A tryptophan on a loop sits at the heart of this site on the DUF3222 domain-containing protein from Hyphomicrobiales, with a strand and helices nearby. Our binder is a nanobody, and we compare each design with the parent, the best sequence so far. Nothing here is measured in a lab: the structures are computed, and each outcome reflects how a model rates the predicted interface.

The target: MPMTDLTAAISDEDVRKVAAALLKTAVETVSEEDGGAANKCKLCGASASWQHPVEAIVHAPDCPVVIAQRIVATAKVQMLRP

The starting nanobody: EVQLLESGGGEVQPGGSLRLSCAASGFTISDYDVSWYRQAPGKQREWVSVIPFGGGTFYAESVKGRFTISRDNAKNTLYLQMSSLRAEDTAVYYCARLDRNDDGDPTSSWGQGTLVTVKP

Predicted starting complex, target first:
């Protein structure tokens, strides 16, 4: 079976599900050497300490999480605008 | 509607114990990072403890060994068992649901807080 046209074989909903799963699993919480904890992206290594004011991790520009965030954000806009 | 409701605060002597509860509705607590923060008068809100989505328990250095975070998924409730309380633990305690990596709408949800006072 030829797989030359992914848009014919893969639905928008499947793409959204994969992106959401990546966002859910890409980040892990780790202990820091000096105590406390941080969230760290398993894909790009960017991190944010729990000891700082709560902010989202700033992922590397080419991190797949950035793509996944865009996919999920597009889906939310489409659901709000029938 | 996402709601978080803290309870269990009160007055306690130094060295005493309290258990805080945070009843969650509108979402499944095990699907998110759920955490405790606190804010003392005149200070910025500070992180206390978290159970991340993937599991495990993590603590700020100032409370490590004295506080225990836990959750009951069947009751959709987050807990903070506090012991060996000190005057510096006096604060309003908040539970929070944090959404990892969402870039859009406000996805952090906070409760109204419960006051803990450790009397001298």
């Amino acid at each position: 079976m030829p797989m030359t046209d992914l848009t014919a074989a893969i639905s928008d909903e499947d793409v959204r599900k994969v992106a959401a799963a990546l966002l859910k699993t890409a980040v892990e919480t780790v202990s820091e050497e000096d105590g406390g904890a941080a969230n760290k992206c398993k894909l790009c290594g960017a991190s944010a300490s729990w000891q700082h004011p709560v902010e989202a991790i700033v992922h590397a520009p080419d991190c797949p999480v950035v793509i996944a965030q865009r996919i999920v954000a597009t889906a939310k806009v489409q659901m709000l605008r029938p | 509607e996402v709601q978080l409701l803290e309870s269990g605060g009160g007055e306690v002597q130094p060295g005493g114990s309290l258990r805080l509860s945070c009843a969650a509705s509108g979402f499944t607590i095990s699907d998110y990072d759920v955490s405790w923060y606190r804010q003392a008068p005149g200070k910025q809100r500070e992180w206390v403890s978290v159970i991340p989505f993937g599991g495990g328990t993590f603590y700020a250095e100032s409370v490590k060994g004295r506080f225990t975070i836990s959750r009951d998924n069947a009751k959709n409730t987050l807990y903070l068992q506090m012991s060996s309380l000190r005057a510096e633990d006096t604060a309003v305690y908040y539970c929070a649901r944090l959404d990892r990596n969402d870039d859009g709408d406000p996805t952090s949800s906070w409760g109204q807080g419960t006051l803990v006072t450790v009397k001298p």

That tryptophan is target W50, and the starting binder surrounds it with D33 in CDR1, framework Y37 and W47, V50 in CDR2 and L98 in CDR3. All mutations are in the binder.

Is the V50->I, F58->H, N101->Q design a weaker or stronger partner for the target? In CDR2, V50 rests against target W50 and F58 covers target T29, V30 and A37, while N101 in CDR3 grazes target L23. Far weaker, the model predicts, and it cannot place the binder reliably. Histidine may be too polar for the strand surface, or isoleucine may crowd the tryptophan.

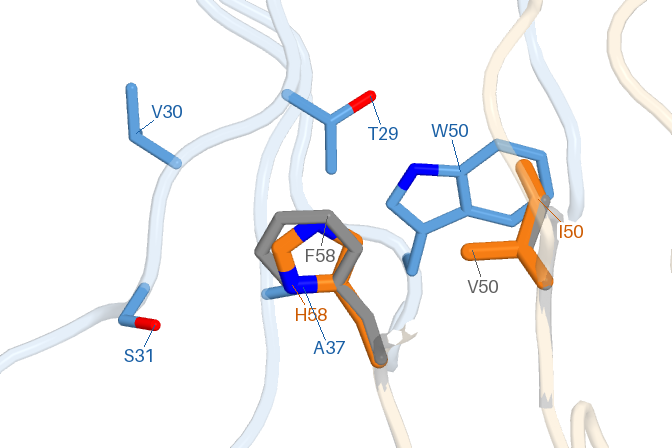
F58->H and V50->I are laid on the parent's pose near target T29, A37 and W50, with old side chains gray, new ones orange and target residues blue. Dashes in these pictures mark polar contacts in a single prediction; a bond that most other predictions lack is treated as absent in the text.

Where would you sort D33->N, F53->H and D103->E: stronger binder, weaker binder, or no change? D33 lies against target W50, F53 in CDR2 leans on target K24, and D103 in CDR3 brushes target Q69 and A73. A much weaker binder, by prediction, with no dependable pose. Even mild-looking mutations alter charge or reach, though we cannot tell which matters here.

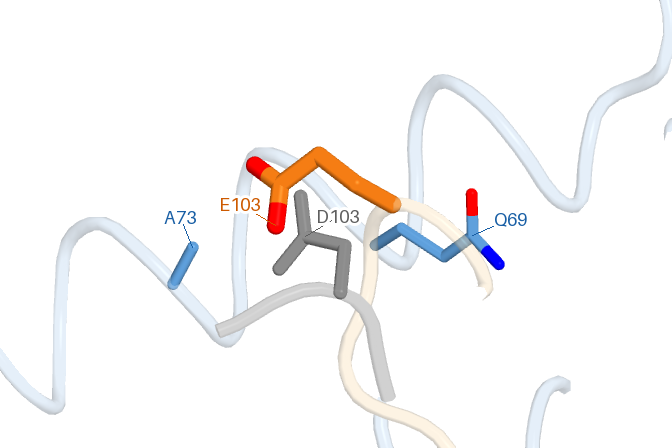
D103->E is laid on the parent's pose beside target Q69 and A73.

Is binding better after S35->K, N101->S and D102->S, or not? S35 in CDR1 just reaches target W50, N101 skims target L23, and D102 forms a salt bridge with target K76. It is predicted to be far worse, and the placement is uncertain. Serine cannot keep the bridge, and a long, charged lysine probably fits poorly beside the tryptophan.

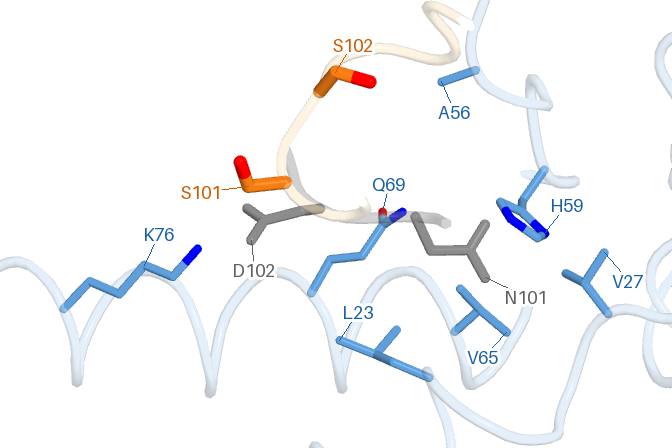
N101->S and D102->S are overlaid on the parent near target L23, Q69 and K76.

Do F53->I, F58->A and D102->Y make a weaker or stronger partner? The old rings meet target K24 and the strand around target T29, respectively, and D102 pairs with target K76. Much weaker, the prediction says, with no settled complex. Alanine removes nearly all of the side chain covering the strand, which is one plausible cost.

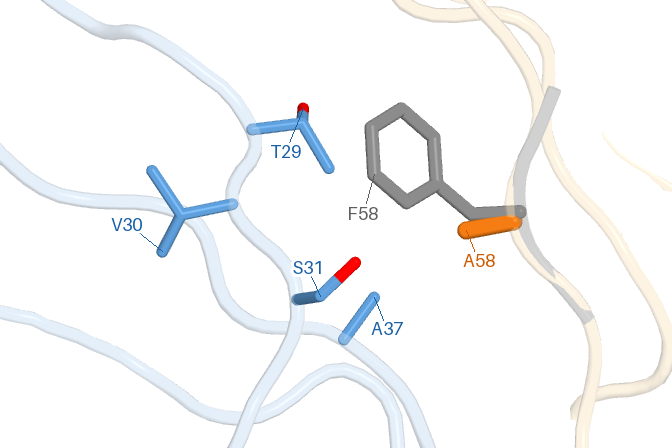
F58->A is set on the parent's pose against target T29, V30, S31 and A37.

Which bin takes V50->S, F53->L and F58->M: stronger, weaker, or unchanged? These CDR2 residues contact target W50, K24 and the T29 strand, in that order. Far weaker in the model, which finds no convincing arrangement. Leucine and methionine are hydrophobic but lack a flat face, and serine offers the tryptophan little nonpolar surface, so packing may suffer throughout.

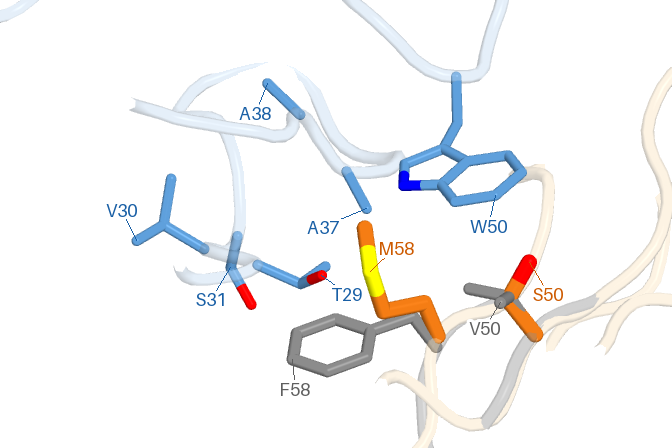
F58->M and V50->S are overlaid on the parent near target T29, A37 and W50.

Does binding improve with S35->F, P52->A, Y59->F and R100->K? S35 and Y59 lightly touch target W50 and G36, and P52 sits on target T29. R100 in CDR3 lies along target V27 and hydrogen-bonds to its backbone. No, predicted binding falls sharply, leaving no reliable pose. Phenylalanine may be too bulky at position 35, and lysine lacks arginine's broad, planar array of donors.

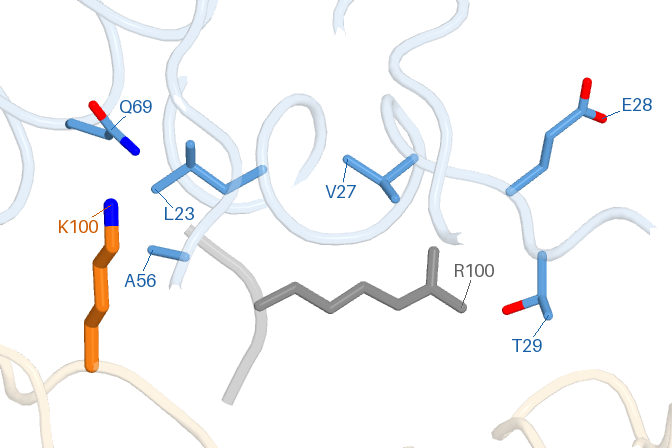
R100->K is laid on the parent's pose near target V27, E28 and T29.

Is the partner weaker or stronger with V50->P, R100->N and D105->T? V50 meets target W50, R100 holds the backbone of target V27, and D105 in CDR3 has no consistent contact. Far weaker, as computed, and without a trustworthy structure. Asparagine may fall short of the target backbone, while proline could distort the start of CDR2.

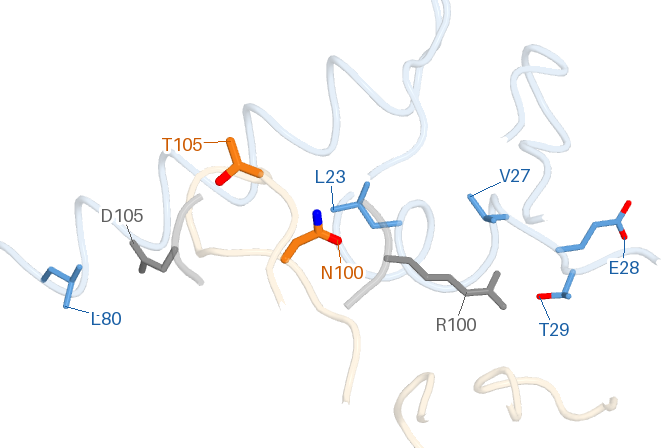
R100->N and D105->T are overlaid on the parent with target L23, V27 and T29.

How would you sort F53->I, L98->H, N101->D and D103->G: stronger, weaker, or no change? F53 leans on target K24 and L98 on target W50 and V54. N101 grazes target L23, and D103 target Q69 and A73. A much stronger predicted binder, and this design becomes the parent.

H98 keeps leucine's neighbors, I53 has no steady contact, and D101 and G103 remain glancing. Meanwhile the binder's unchanged Y37 leaves target W50 to lie against target Q51 and H52, hydrogen-bonding to the Q51 backbone. Perhaps histidine and a more flexible CDR3 let the framework settle against that loop, but no single mutation can take the credit.

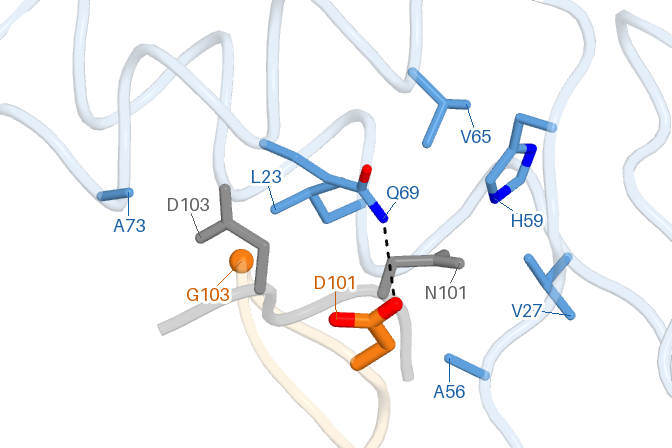
N101->D and D103->G are shown near target L23, H59, Q69 and A73.

Is binding better after D33->T, R100->Q, D101->E and D102->T, or not? D33 flanks target W50, R100 bonds to the target V27 backbone, and D101 and D102 skim target L23 and K76. It is far worse by prediction, with no clear placement. Glutamine is shorter than arginine and uncharged, and branched threonine may sit awkwardly by the tryptophan.

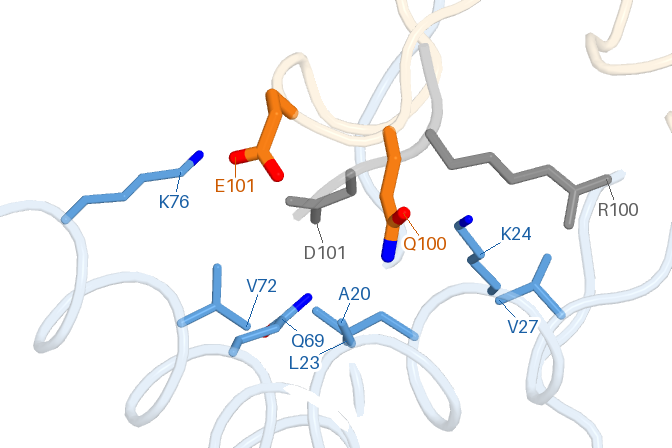
R100->Q and D101->E are set on the parent's pose near target L23, K24 and V27.

Do V34->T, F58->L, R100->K and P106->S give a weaker or stronger partner? V34 in CDR1 makes no steady contact, F58 spans target T29, V30, S31 and A37, R100 bonds to target V27, and P106 in CDR3 rests on target V54, E55 and A56. Much weaker, the model suggests, and no firm pose emerges. Disturbing the ring and the arginine together may loosen the hold on the strand.

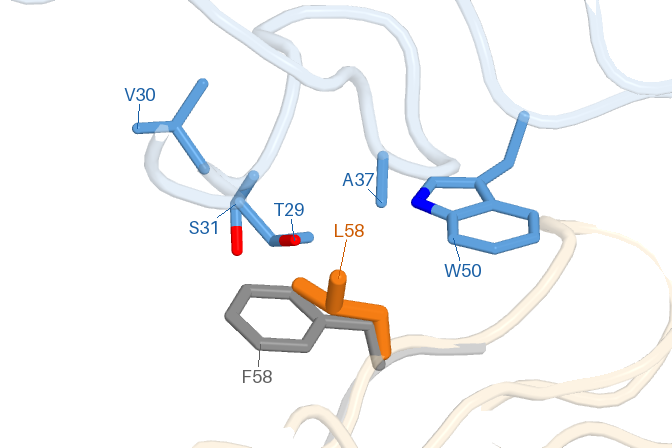
F58->L is overlaid on the parent against target T29, V30, S31 and A37.

Stronger, weaker, or unchanged: where do R100->L, D101->N, G103->R and P106->N belong? In this stretch of CDR3, R100 bonds to target V27, D101 and G103 brush target L23 and Q69, and P106 meets the target V54 loop. Predicted binding is far weaker, the geometry unresolved. Leucine's side chain cannot donate a hydrogen bond, which is probably part of the loss.

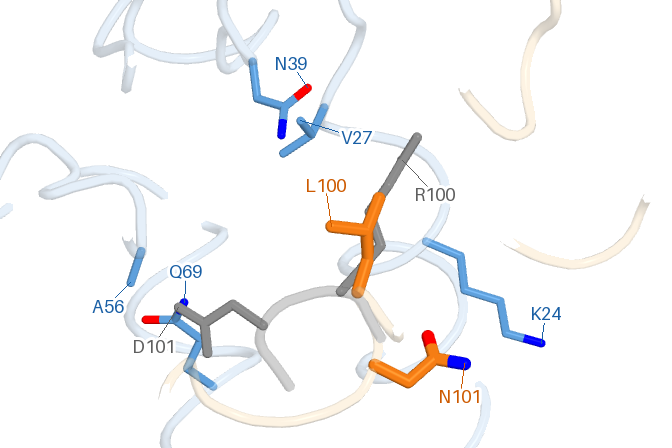
D101->N and R100->L are laid on the parent's pose near target K24, V27 and Q69.

Do D33->Y, F58->Q and G103->S improve binding? D33 adjoins target W50, F58 covers the target T29 strand, and G103 just reaches target Q69. No, the computed result is much worse, without a credible pose. Keeping R100 is evidently not enough. Tyrosine may crowd the tryptophan, and glutamine is likely a poor substitute for a flat, nonpolar ring.

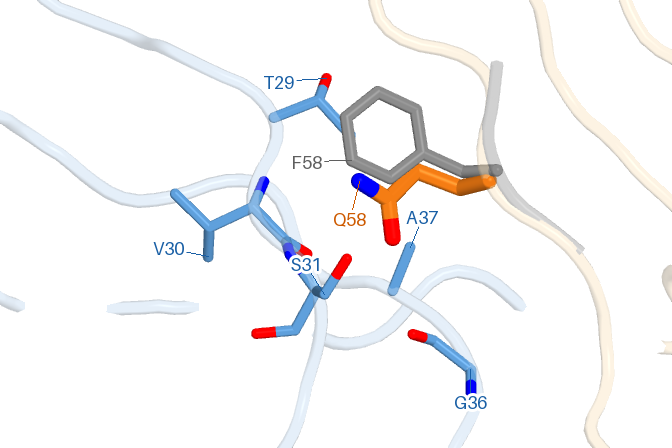
F58->Q is overlaid on the parent beside target T29, S31, G36 and A37.

Is the G54->S, G56->R, R100->K, P106->S design a weaker or stronger partner? Neither CDR2 glycine has a steady contact, while R100 bonds to target V27 and P106 lies on target V54, E55 and A56. Far weaker in the prediction, with no new contacts we can trust. Positive charge alone may not replace arginine, and CDR2 may need its glycines to turn.

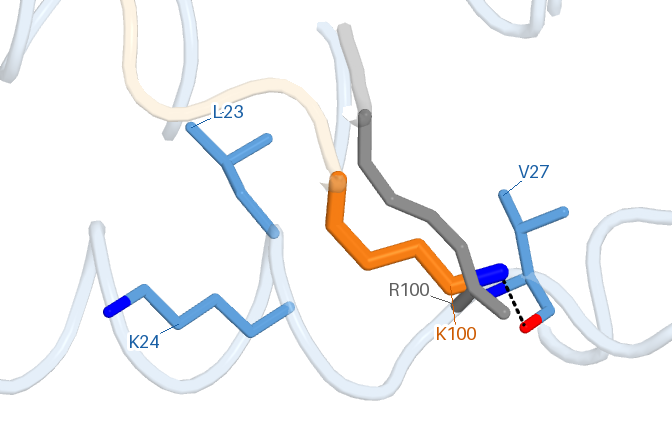
R100->K is shown with target L23, K24 and V27.

Which bin fits R100->L, D102->P and S108->D: stronger, weaker, or no change? R100 holds the target V27 backbone, while D102 and S108, also in CDR3, graze target K76 and V54. A much weaker binder, as modelled, and not reliably placed. Leucine again removes the donors, and proline may restrict the loop's shape.

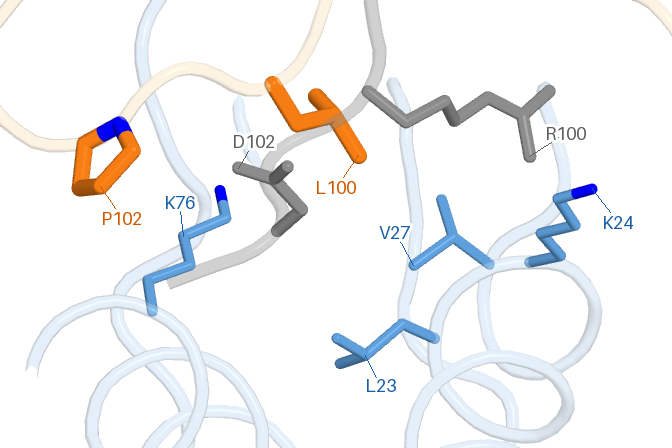
R100->L and D102->P are set on the parent's pose near target K24, V27 and K76.

Is binding better with F58->Q, R100->K, G103->D and P106->S? F58 and R100 engage the target strand at T29 and V27, G103 skims target Q69, and P106 contacts the target V54 loop. No, it is expected to be far worse, and the pose is in doubt. Changing both strand contacts is again a reasonable suspect.

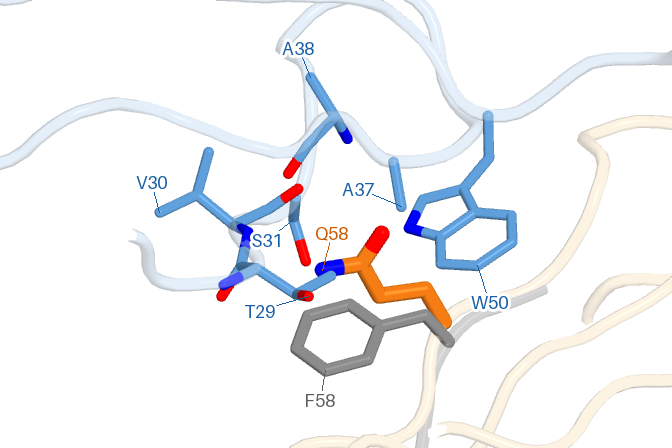
F58->Q is laid on the parent's pose near target T29, V30, A37 and W50.

Do P52->K, R100->M and G103->K make the partner weaker or stronger? P52 sits on target T29, R100 bonds to target V27, and G103 brushes target Q69. Much weaker, by the model's estimate, with no dependable arrangement. Methionine has length but no side-chain donor, and the added lysines may be unwelcome on a face bearing target K24 and K76.

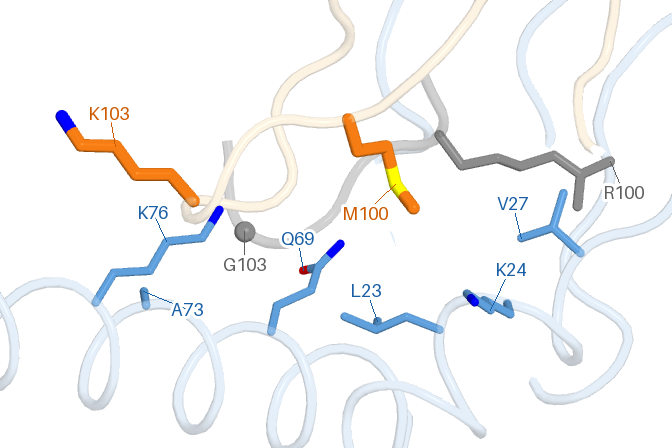
R100->M and G103->K are overlaid on the parent near target K24, V27, Q69 and K76.

Where do you put I53->F, D102->L and P106->S: stronger, weaker, or no change? I53 has no steady contact, D102 only grazes target K76, and P106 rests on target V54, E55 and A56. A stronger predicted binder, which becomes the parent.

F53 lies against target K24 again, L102 brushes target Q69, and S106 gives up proline's contacts. Next door, binder D105 now meets target P53 and forms a backbone-to-backbone hydrogen bond with target V54, while binder R100 adds a bond to target T29. The ring plausibly suits lysine's nonpolar stem, and removing proline may free the neighboring backbone, though these effects cannot be separated.

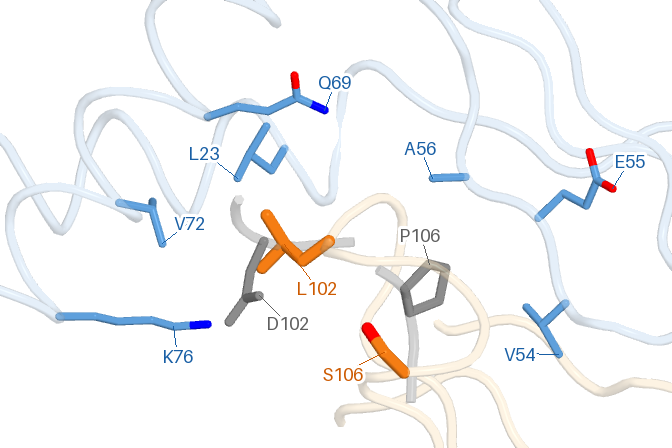
D102->L and P106->S are shown with target V54, E55, A56, Q69 and K76.

Is binding better after F53->Y, R100->H, L102->M and D105->W, or not? F53 leans on target K24, and R100 bonds to target T29 and the backbones of target K24 and V27. L102 skims target Q69, and D105 holds target P53 and V54. It is predicted to be worse, and the pose shifts.

Y53 keeps its contact, and H100 keeps the backbone bonds but loses target T29. The backbones of M102 and G103 bond to target Q69 and H59. However, W105 moves onto target W50, and binder Y37 loses target Q51 and H52. The new bonds apparently do not repay the looser hold on that loop.

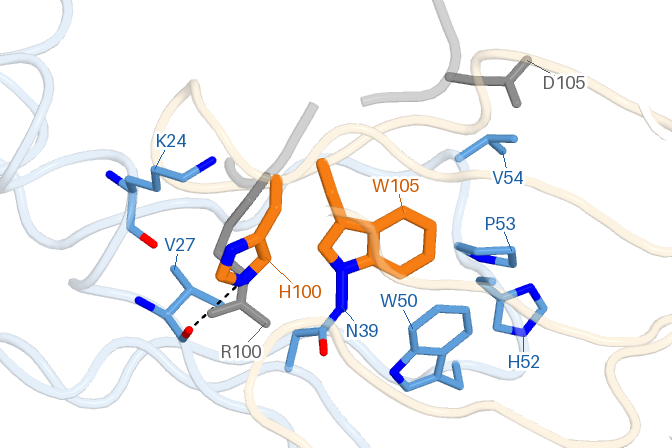
R100->H and D105->W are shown with target K24, V27, W50, P53 and V54.

Is the Y59->Q, R100->W, S108->D design a weaker or stronger partner? Y59 and S108 lightly touch target G36 and V54, while R100 bonds to target K24, V27 and T29. Far weaker, the model predicts, with no secure placement. A bulky, rigid tryptophan probably cannot follow arginine's path to those acceptors.

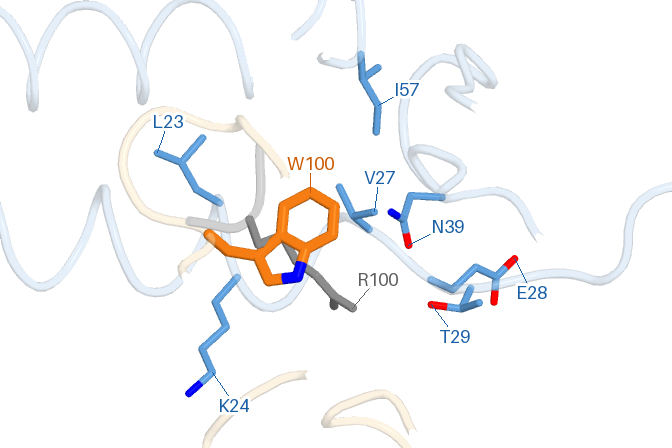
R100->W is shown near target K24, V27 and T29.

The best design overall carries L98->H, N101->D, D102->L, D103->G and P106->S, with phenylalanine back at position 53. It ranks far above the start, and its predicted interface is moderately confident.

Its sequence: EVQLLESGGGEVQPGGSLRLSCAASGFTISDYDVSWYRQAPGKQREWVSVIPFGGGTFYAESVKGRFTISRDNAKNTLYLQMSSLRAEDTAVYYCARHDRDLGGDSTSSWGQGTLVTVKP

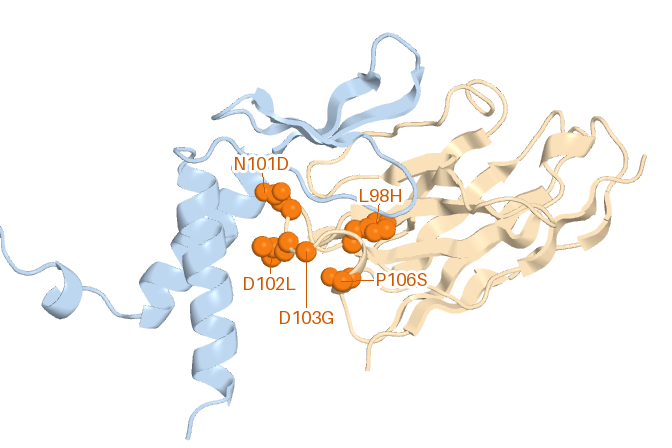
The final complex has the target in pale blue and the binder in pale orange, with side chains that differ from the start as orange spheres.

So what does this target want from a binder? Around target W50, the predictions favor a close-fitting rim of binder D33, W47, V50 and H98. Further along that target loop, they favor framework Y37 bonding to the Q51 backbone, framework R45 and W110 against H52, and CDR3's D105 pairing backbones with V54. On the target's strand and helix, they favor flat, nonpolar rings at binder positions 58 and 53, a compact proline at 52, and arginine at 100 for its reach and donors. Binder D101 adds hydrogen bonds to target H59 and Q69, whereas the salt bridge to target K76 appears dispensable.

The predictions argue against replacing binder R100 or F58, even with similar residues, and against altering binder D33, S35 or V50 beside the tryptophan. Every design that does so ranks lower, although always with other mutations present. The room for change seems to lie mainly in CDR3, on either side of an arginine left in place.